# Side-chain replacements in a minibinder for a response regulatory domain

The target is a response regulatory domain-containing protein from Bacteria candidate phyla.

Target sequence: MRATPLAGVRILLVDDDELVRDSLQEFFVECGAVVVAAASARAGLKAFTQAPPDVLVSDLRMPPGEDGFWLIAAVRALRPEQGGEVPAVAVTGDVIAASQAMAAGFHAVHGKPPRLPDLAALVARLAGVA

Starting binder sequence: NEEEELEEIYRFLKRLLRLLKRQLRRVERYIRRRARDADDDDDDDDEERTRRAYAWQQLLERWIYDIEQAIEEIEEALA

Backbone model:
């Protein structure tokens, strides 16, 4: 792993758990990424359309309200120039939700708690910098 | 070269370890505060928040352990 494995990579991080969201954001920033964080699927979609990221990292379960499945469906309905084909990673501890994520439009699924080196490597690869 | 690359990774992991330990201390204070303020009428939202904090504590402890092992391996390689 390089010292800044995500240098310049723009990440949209969506997770309703403040503690996990803050921890992952600090981790990605330490890796050199530019991070926008959102606490809900709706806030995530708003941030996405304002500035499409290089990689979307999203939780699947975000009660109450819309979840990560809603978010990825909305993103995939966008045109490619609006980010509709963005690489996306689902981060979840829910085994059933994980089994559905690839069909929903995510490129990869990572468990909770994530292993940080593996998650950084996955994001770097999907962003095309590794 | 390879040694320079290991030294860069080593410095990065040391910074990351410091960050994760700071986060762990924050979570531990949060958990202690919730335990002190708990009463007999805890609701479902309080139980969920407590459960999430313990899960996050376990996540941070695992991350710290993994990073410490990686640092140890690099220190052996640089010796």
């Amino acid at each position: 792993m390089r010292a800044t494995p995500l240098a310049g990579v723009r990440i949209l991080l969506v997770d309703d758990d403040e503690l996990v969201r803050d921890s992952l954001q600090e981790f990605f920033v330490e890796c050199g990424a530019v991070v926008v964080a959102a606490a809900s699927a709706r806030a995530g979609l708003k941030a996405f359309t304002q500035a499409p990221p290089d990689v979307l990292v999203s939780d699947l379960r975000m009660p109450p309200g819309e979840d990560g499945f809603w978010l990825i469906a909305a993103v995939r309905a966008l045109r490619p120039e609006q980010g509709g084909e963005v690489p996306a990673v689902a981060v979840t501890g829910d085994v059933i939700a994980a089994s559905q994520a690839m069909a929903a439009g995510f490129h990869a699924v990572h468990g909770k708690p994530p292993r940080l080196p593996d998650l950084a490597a996955l994001v770097a690869r999907l962003a095309g910098v590794a | 070269n390879e040694e320079e690359e290991l030294e860069e990774i080593y410095r990065f992991l040391k910074r990351l370890l410091r960050l994760l330990k700071r986060q762990l201390r924050r979570v531990e204070r949060y958990i202690r505060r919730r335990a002190r303020d708990a009463d007999d009428d805890d609701d479902d939202d309080d139980e969920e928040r407590t459960r999430r904090a313990y899960a996050w504590q376990q996540l941070l402890e695992r991350w710290i352990y993994d990073i410490e092992q990686a640092i140890e391996e690099i220190e052996e390689a640089l010796a």

Every structure and outcome described here is computed rather than measured.

## 1. D66F

Replacing D66 in the binder's second helix with phenylalanine seems not to matter for predicted binding. The starting design has no reliable placement on the target, and trading this negative charge for an aromatic ring does not give it one. The starting design remains the current lead.

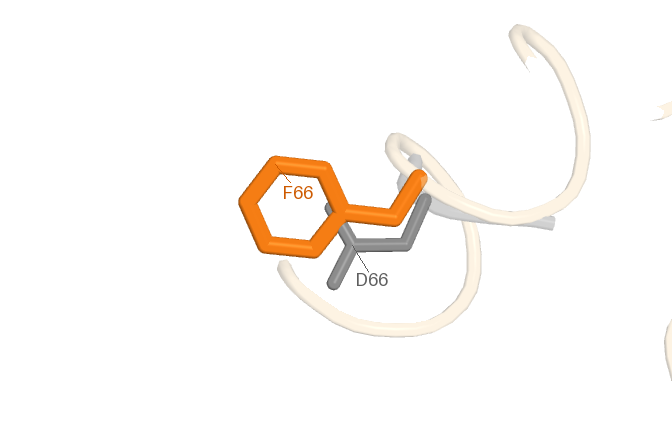
D66F, with the old binder overlaid on the new pose, the old side chain in gray and the new in orange; target residues, blue in these close-ups, are too distant to appear here. Throughout, dashed lines are the polar contacts of just the one model drawn; a bond that most other predictions lack is treated as absent in the text.

## 2. R26Y

In the R26Y variant, altered in the first helix, the predicted interaction with the target is preserved. The arginine has no dependable contacts to compare, while the tyrosine rests against target L19. A ring is a reasonable partner for leucine, but this contact brings no overall gain, and the replacement is not kept.

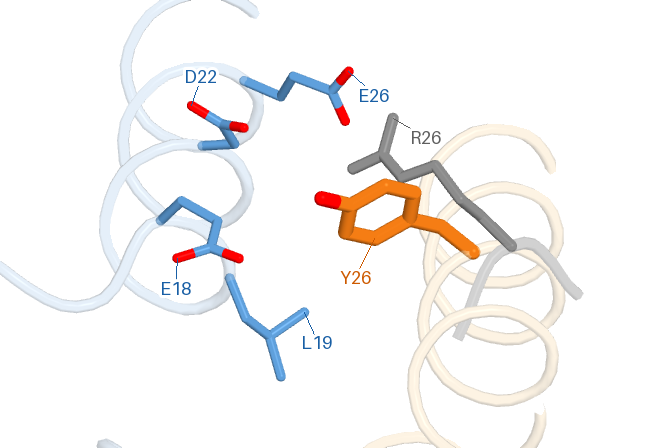
R26Y, shown with target E18, L19, D22 and E26.

## 3. R22N

For the R22N variant, also in the first helix, the predicted affinity holds steady. A long, positive side chain becomes a short, neutral amide, and the binder's position is uncertain with either. The current lead stays as it is.

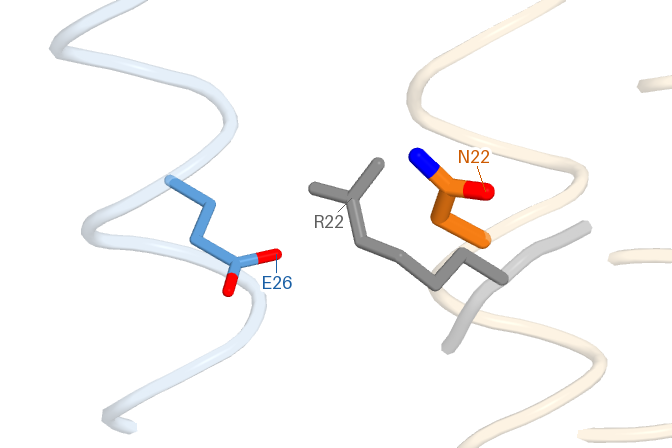
R22N, shown with target E26.

## 4. L19N

Against the target, L19N in the binder's first helix makes for a worse predicted binder. Neither version docks convincingly, so no particular lost contact can be blamed. Asparagine is more polar than leucine and less suited to a helix, and either property could contribute. The binder keeps L19.

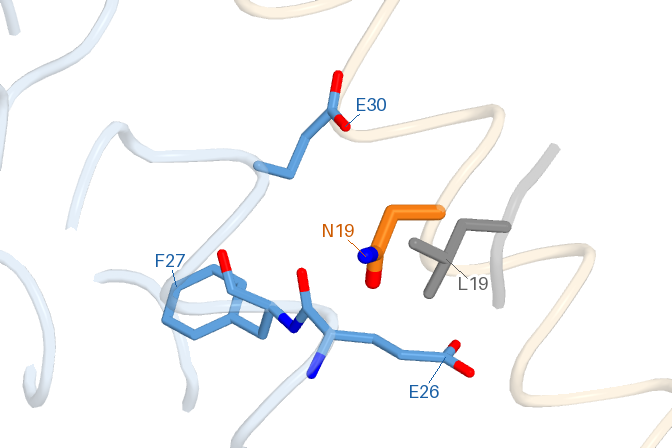
Binder replacement L19N, shown with target E26, F27 and E30.

## 5. D66E

With D66E in the second helix, the binder's computed affinity holds steady. Glutamate keeps the negative charge and extends it by one carbon, but the binding arrangement remains unresolved. The replacement is set aside.

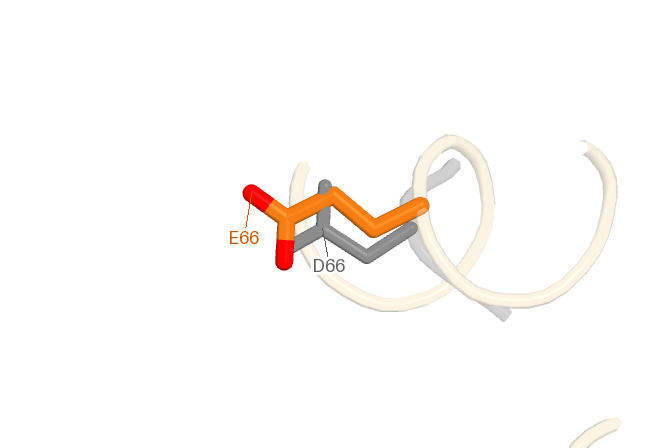
D66E, with the old binder overlaid on the new pose and no target residue near enough to draw.

## 6. R52P

The way I read the prediction, R52P in the second helix is a loss for binding. There are no trustworthy contacts before or after. Proline lacks the backbone NH needed for a helical hydrogen bond, so a disturbed helix is a plausible cause. The current lead is unchanged.

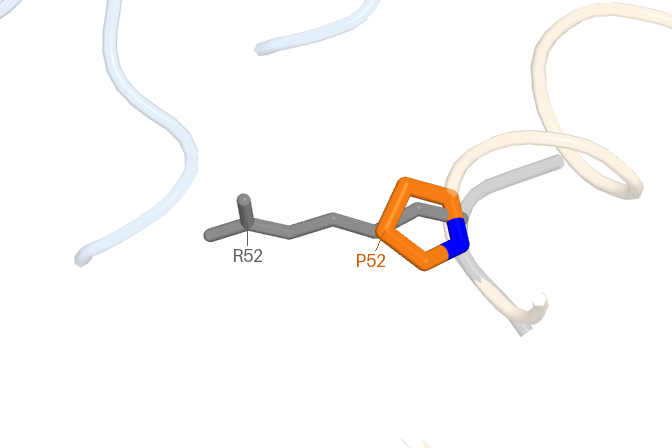
R52P, with the old binder overlaid on the new pose and no target residue within drawing range.

## 7. E8D

E8D, early in the first helix, seems to make no difference to predicted binding. The glutamate cannot be placed reliably against the target, while the shorter aspartate just grazes target A3. Such a marginal touch probably contributes little, and E8 stays.

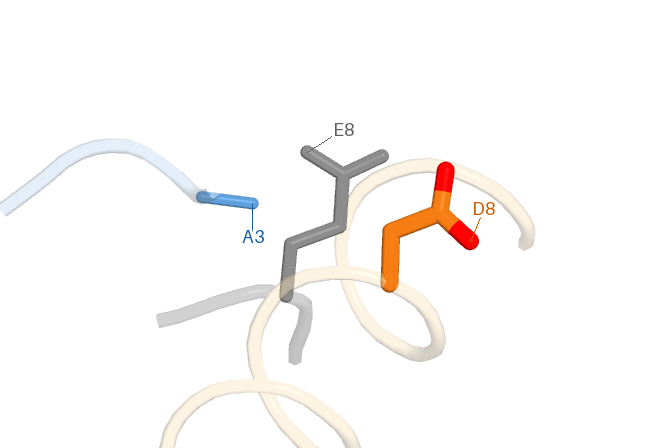
E8D, shown with target A3.

## 8. L19Y

In the L19Y variant, the modelled interaction with the target is weakened. Docking is uncertain with either residue, so contacts offer no explanation. Since both a small amide and a large ring do worse at this first-helix position, leucine's moderate size and nonpolar character may be what suit it. The binder again keeps L19.

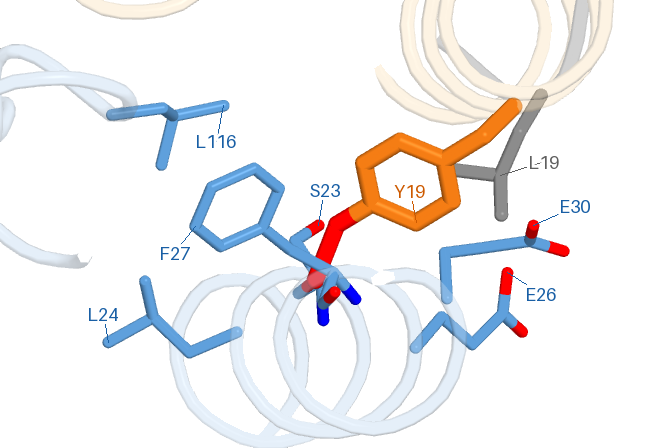
Binder replacement L19Y, shown with target S23, L24, E26, F27, E30 and L116.

## 9. R62E

For R62E, a charge reversal in the second helix, the expected affinity stays level. The arginine's position relative to the target is unresolved, and the glutamate finds no consistent partner there, which may be why its charge brings no benefit. The replacement is not kept.

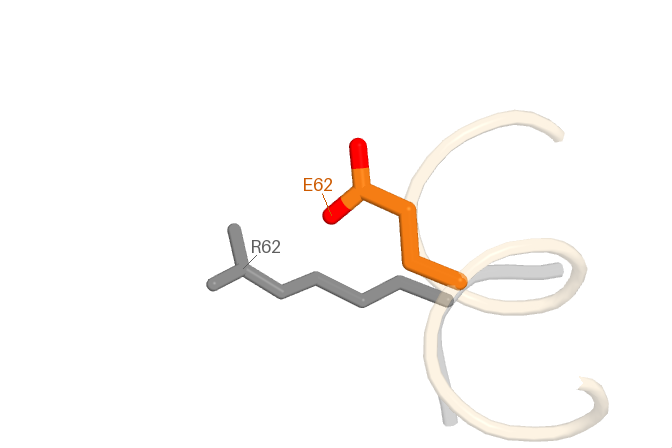
R62E, with the old binder overlaid on the new pose and no target residue close enough to show.

## 10. W63Y

W63Y in the second helix makes for an essentially unchanged binder in the prediction. Tyrosine offers a smaller aromatic surface and a hydroxyl group, but neither version settles into a clear position on the target. The starting design is still the current lead.

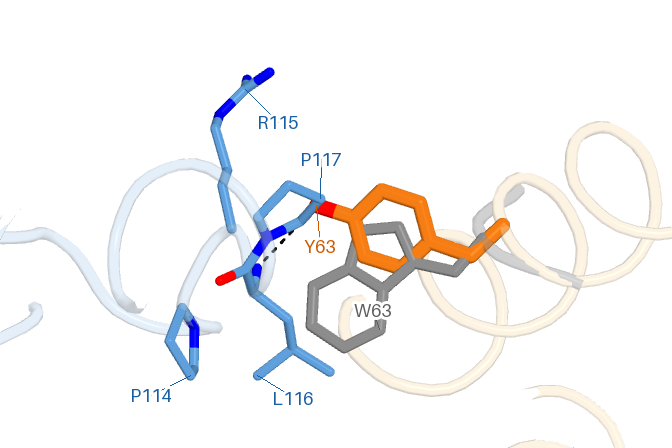
W63Y, with the old binder overlaid on the new pose beside target P114, R115, L116 and P117.

## 11. L59F

When L59F modifies the second helix, the predicted affinity holds steady. Where leucine has no dependable contacts, phenylalanine lies against target P113, P114, R115 and L116. This position can therefore reach the target's proline-rich loop, although extra nonpolar bulk apparently offers no advantage. The replacement is dropped.

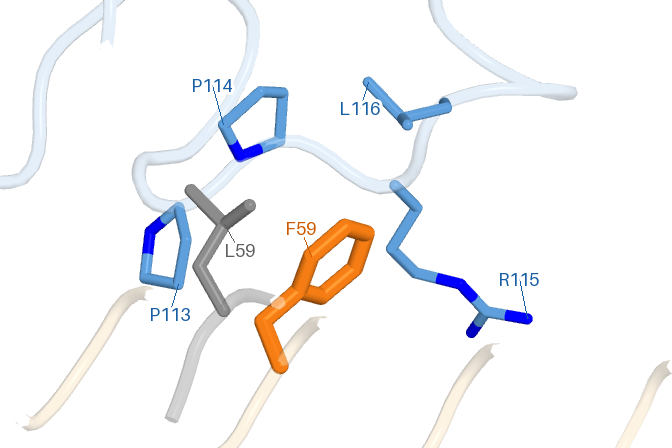
L59F, shown with target P113, P114, R115 and L116.

## 12. Q23Y

As I see it, Q23Y in the first helix is a loss for predicted binding. Neither design has a reliable placement, so the cause is open. A rigid ring may fit less well than glutamine's flexible, hydrogen-bonding side chain. The binder keeps Q23.

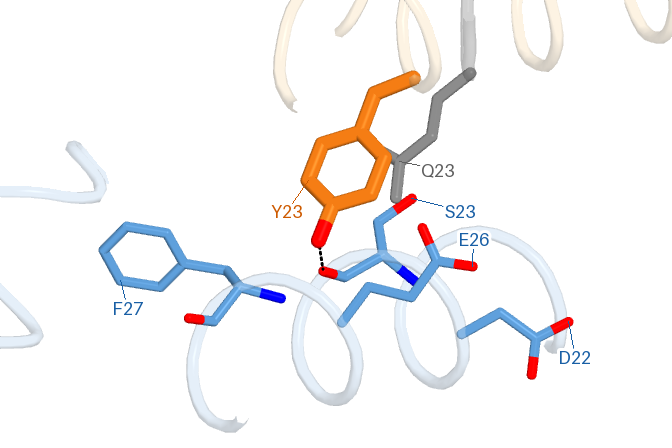
Q23Y, shown with target D22, S23, E26 and F27.

## 13. D66W

D66W seems not to matter for predicted binding, and the docking stays ambiguous. Phenylalanine, glutamate and tryptophan all do about as well as aspartate at this second-helix position, suggesting that it has little influence in the starting design. D66 is retained.

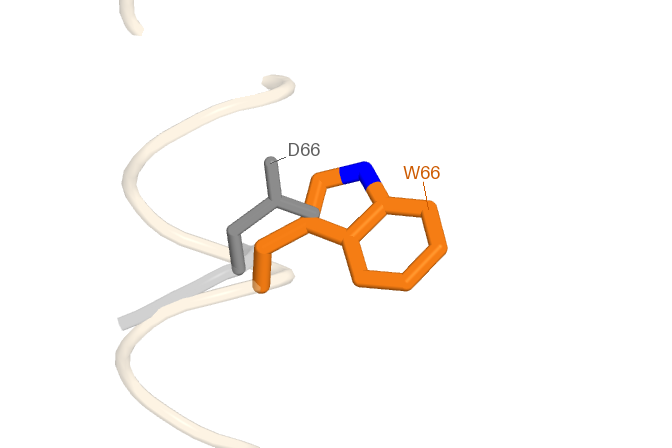
D66W, with the old binder overlaid on the new pose and no target residue near enough to appear.

## 14. L59E

In the L59E variant, the predicted interaction with the target is strengthened. Previously without a clear placement, the binder now sets E59 of its second helix against target P113 and R115, forming a salt bridge with R115.

Phenylalanine reaches this same loop without a gain, so the likely advantage is glutamate's polar, charged tip. Its carbon chain can still rest on the loop while its carboxylate favors particular partners, which may help fix the binder's orientation. The L59E variant becomes the current lead.

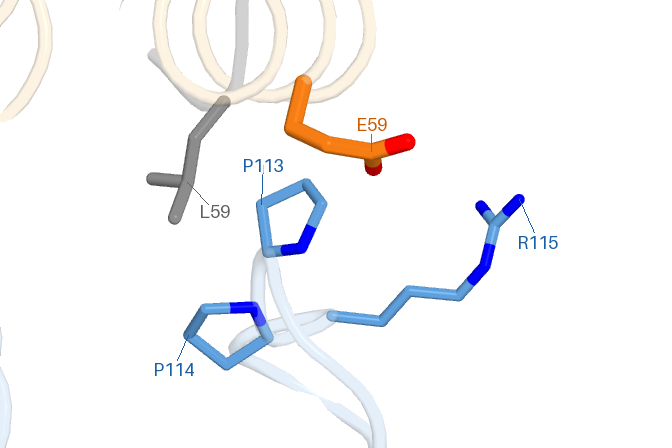
L59E, shown with target P113, P114 and R115.

## 15. L13F

With L13F added to the current lead's first helix, the computed affinity holds steady. Neither leucine nor phenylalanine makes lasting contact with the target, so the larger side chain presumably adds nothing useful to the interface. L13 stays.

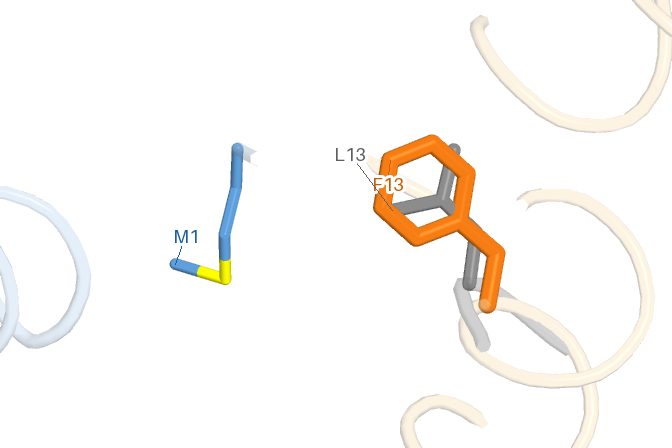
L13F, shown with target M1.

## 16. F12L

F12L in the first helix makes for a worse predicted binder. In the current lead, F12 nestles among target M1, A3 and P5 in the N-terminal loop and target E30 and C31 on a helix. With leucine, the binder no longer has a reliable placement. The broad ring probably bridges these two parts of the target in a way the smaller, branched side chain cannot. F12 is retained.

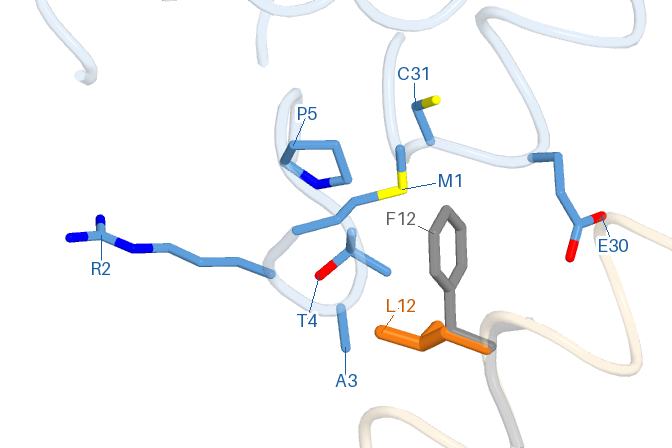
F12L, with the variant overlaid on the earlier design's pose beside target M1 through P5, E30 and C31.

## 17. E8D

When E8D is made again, now alongside L59E, the predicted affinity stays level. Both glutamate and aspartate only brush target A3, consistent with a peripheral first-helix position where this small change in length matters little. The current lead keeps E8.

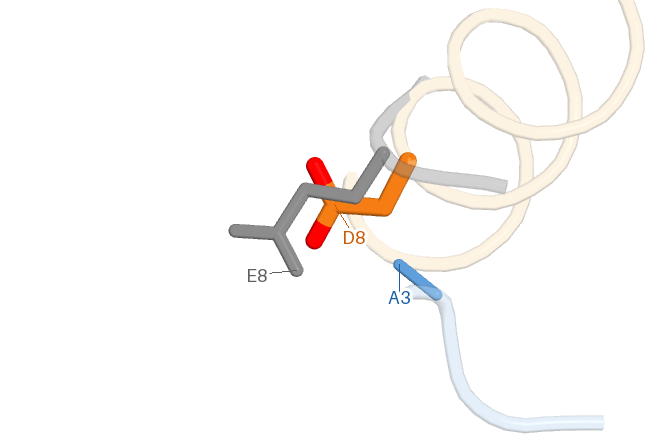
E8D in the binder carrying L59E, shown with target A3.

## 18. R52M

On my reading, R52M in the second helix is a gain for predicted binding. The arginine sits close to target K112, putting two positive charges together. Methionine instead lies against target K112 and P113, probably replacing repulsion with nonpolar contact. Proline also removes the charge, but methionine suits a helix, which may explain their opposite outcomes, though they are tested in different backgrounds.

The gain comes even though binder E59 loses its salt bridge to target R115, so that pairing appears dispensable here. The current lead now carries L59E and R52M.

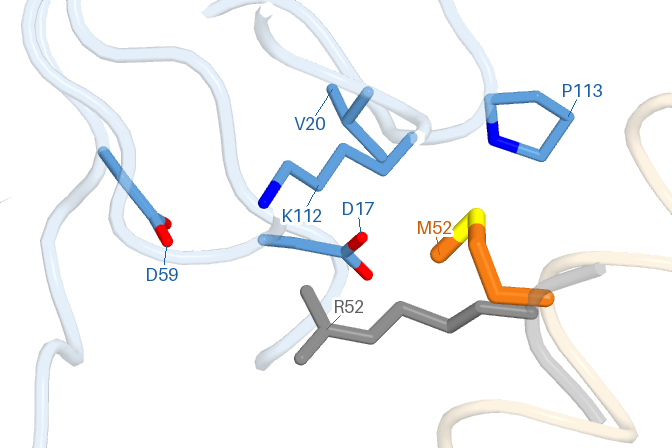
R52M, shown with target D17, V20, D59, K112 and P113.

## 19. W63Y

Added to L59E and R52M, W63Y seems to help predicted binding greatly. From the second helix, tryptophan touches target F27, L116 and P117, whereas tyrosine keeps only L116 and P117. Elsewhere, relative to the current lead, binder F12 gains contact with target P5 and loses it with target E30.

These contacts alone do not explain so large a gain. The smaller ring may let the helices seat better once the other replacements have established a binding position, which would fit its lack of effect in the starting design. W63Y is carried forward.

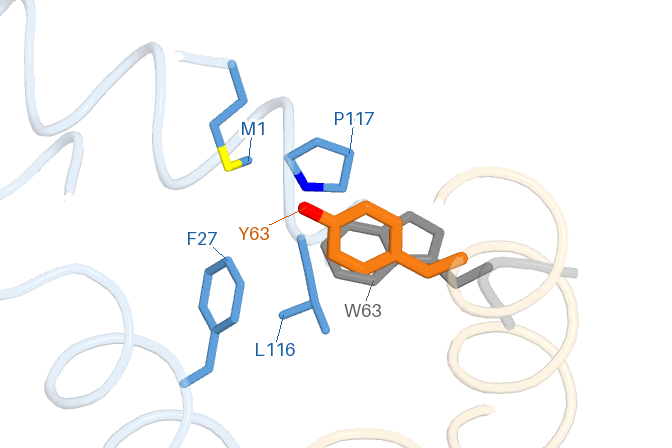
W63Y in the binder carrying L59E and R52M, shown with target M1, F27, L116 and P117.

## The resulting design

The best design combines R52M, L59E and W63Y. It is predicted to bind far better than the starting design, with a confidently modelled interface.

Final sequence: NEEEELEEIYRFLKRLLRLLKRQLRRVERYIRRRARDADDDDDDDDEERTRMAYAWQQELERYIYDIEQAIEEIEEALA

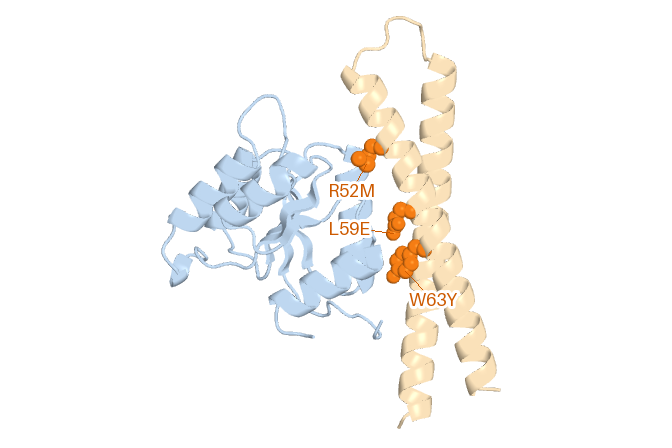
The whole final complex, with the target in pale blue, the binder in pale orange and the side chains from R52M, L59E and W63Y as orange spheres.

## What this target wants from a binder

The predictions favor a second helix fitted to the target stretch from K112 to P117. At binder position 52 they favor an uncharged, helix-compatible side chain, with M52 lying against target V20, K112 and P113. At 59 they favor glutamate, which in the final model rests on target R115 and hydrogen-bonds to the backbone of target L116. With those in place, tyrosine is preferred to tryptophan at 63, beside target L116 and P117.

On the first helix, the predictions favor keeping the aromatic F12 against target M1, A3, P5 and C31. They also favor the medium-sized, nonpolar binder L19, which lies along target E26 and E30, and the polar Q23, which hydrogen-bonds to target E26 and the backbone of target S23.

Other modelled contacts are untested in this final setting. Binder W56 spans target S23, L24, P113, P114 and L116, while binder L16, V27 and A55 meet target F27, L19 and P113, respectively. Binder R15, R26 and R49 form salt bridges with target E30, E26 and D17, in that order. Binder R62 remains near the like-charged target R115, although reversing its charge does not help the starting design.

The predictions argue against arginine or proline at binder position 52, leucine at 12, asparagine or tyrosine at 19, and tyrosine at 23. Extra bulk at 13 or 66 brings no computed benefit where tried. A replacement that looks neutral before the binder has a settled position may still deserve another test afterward.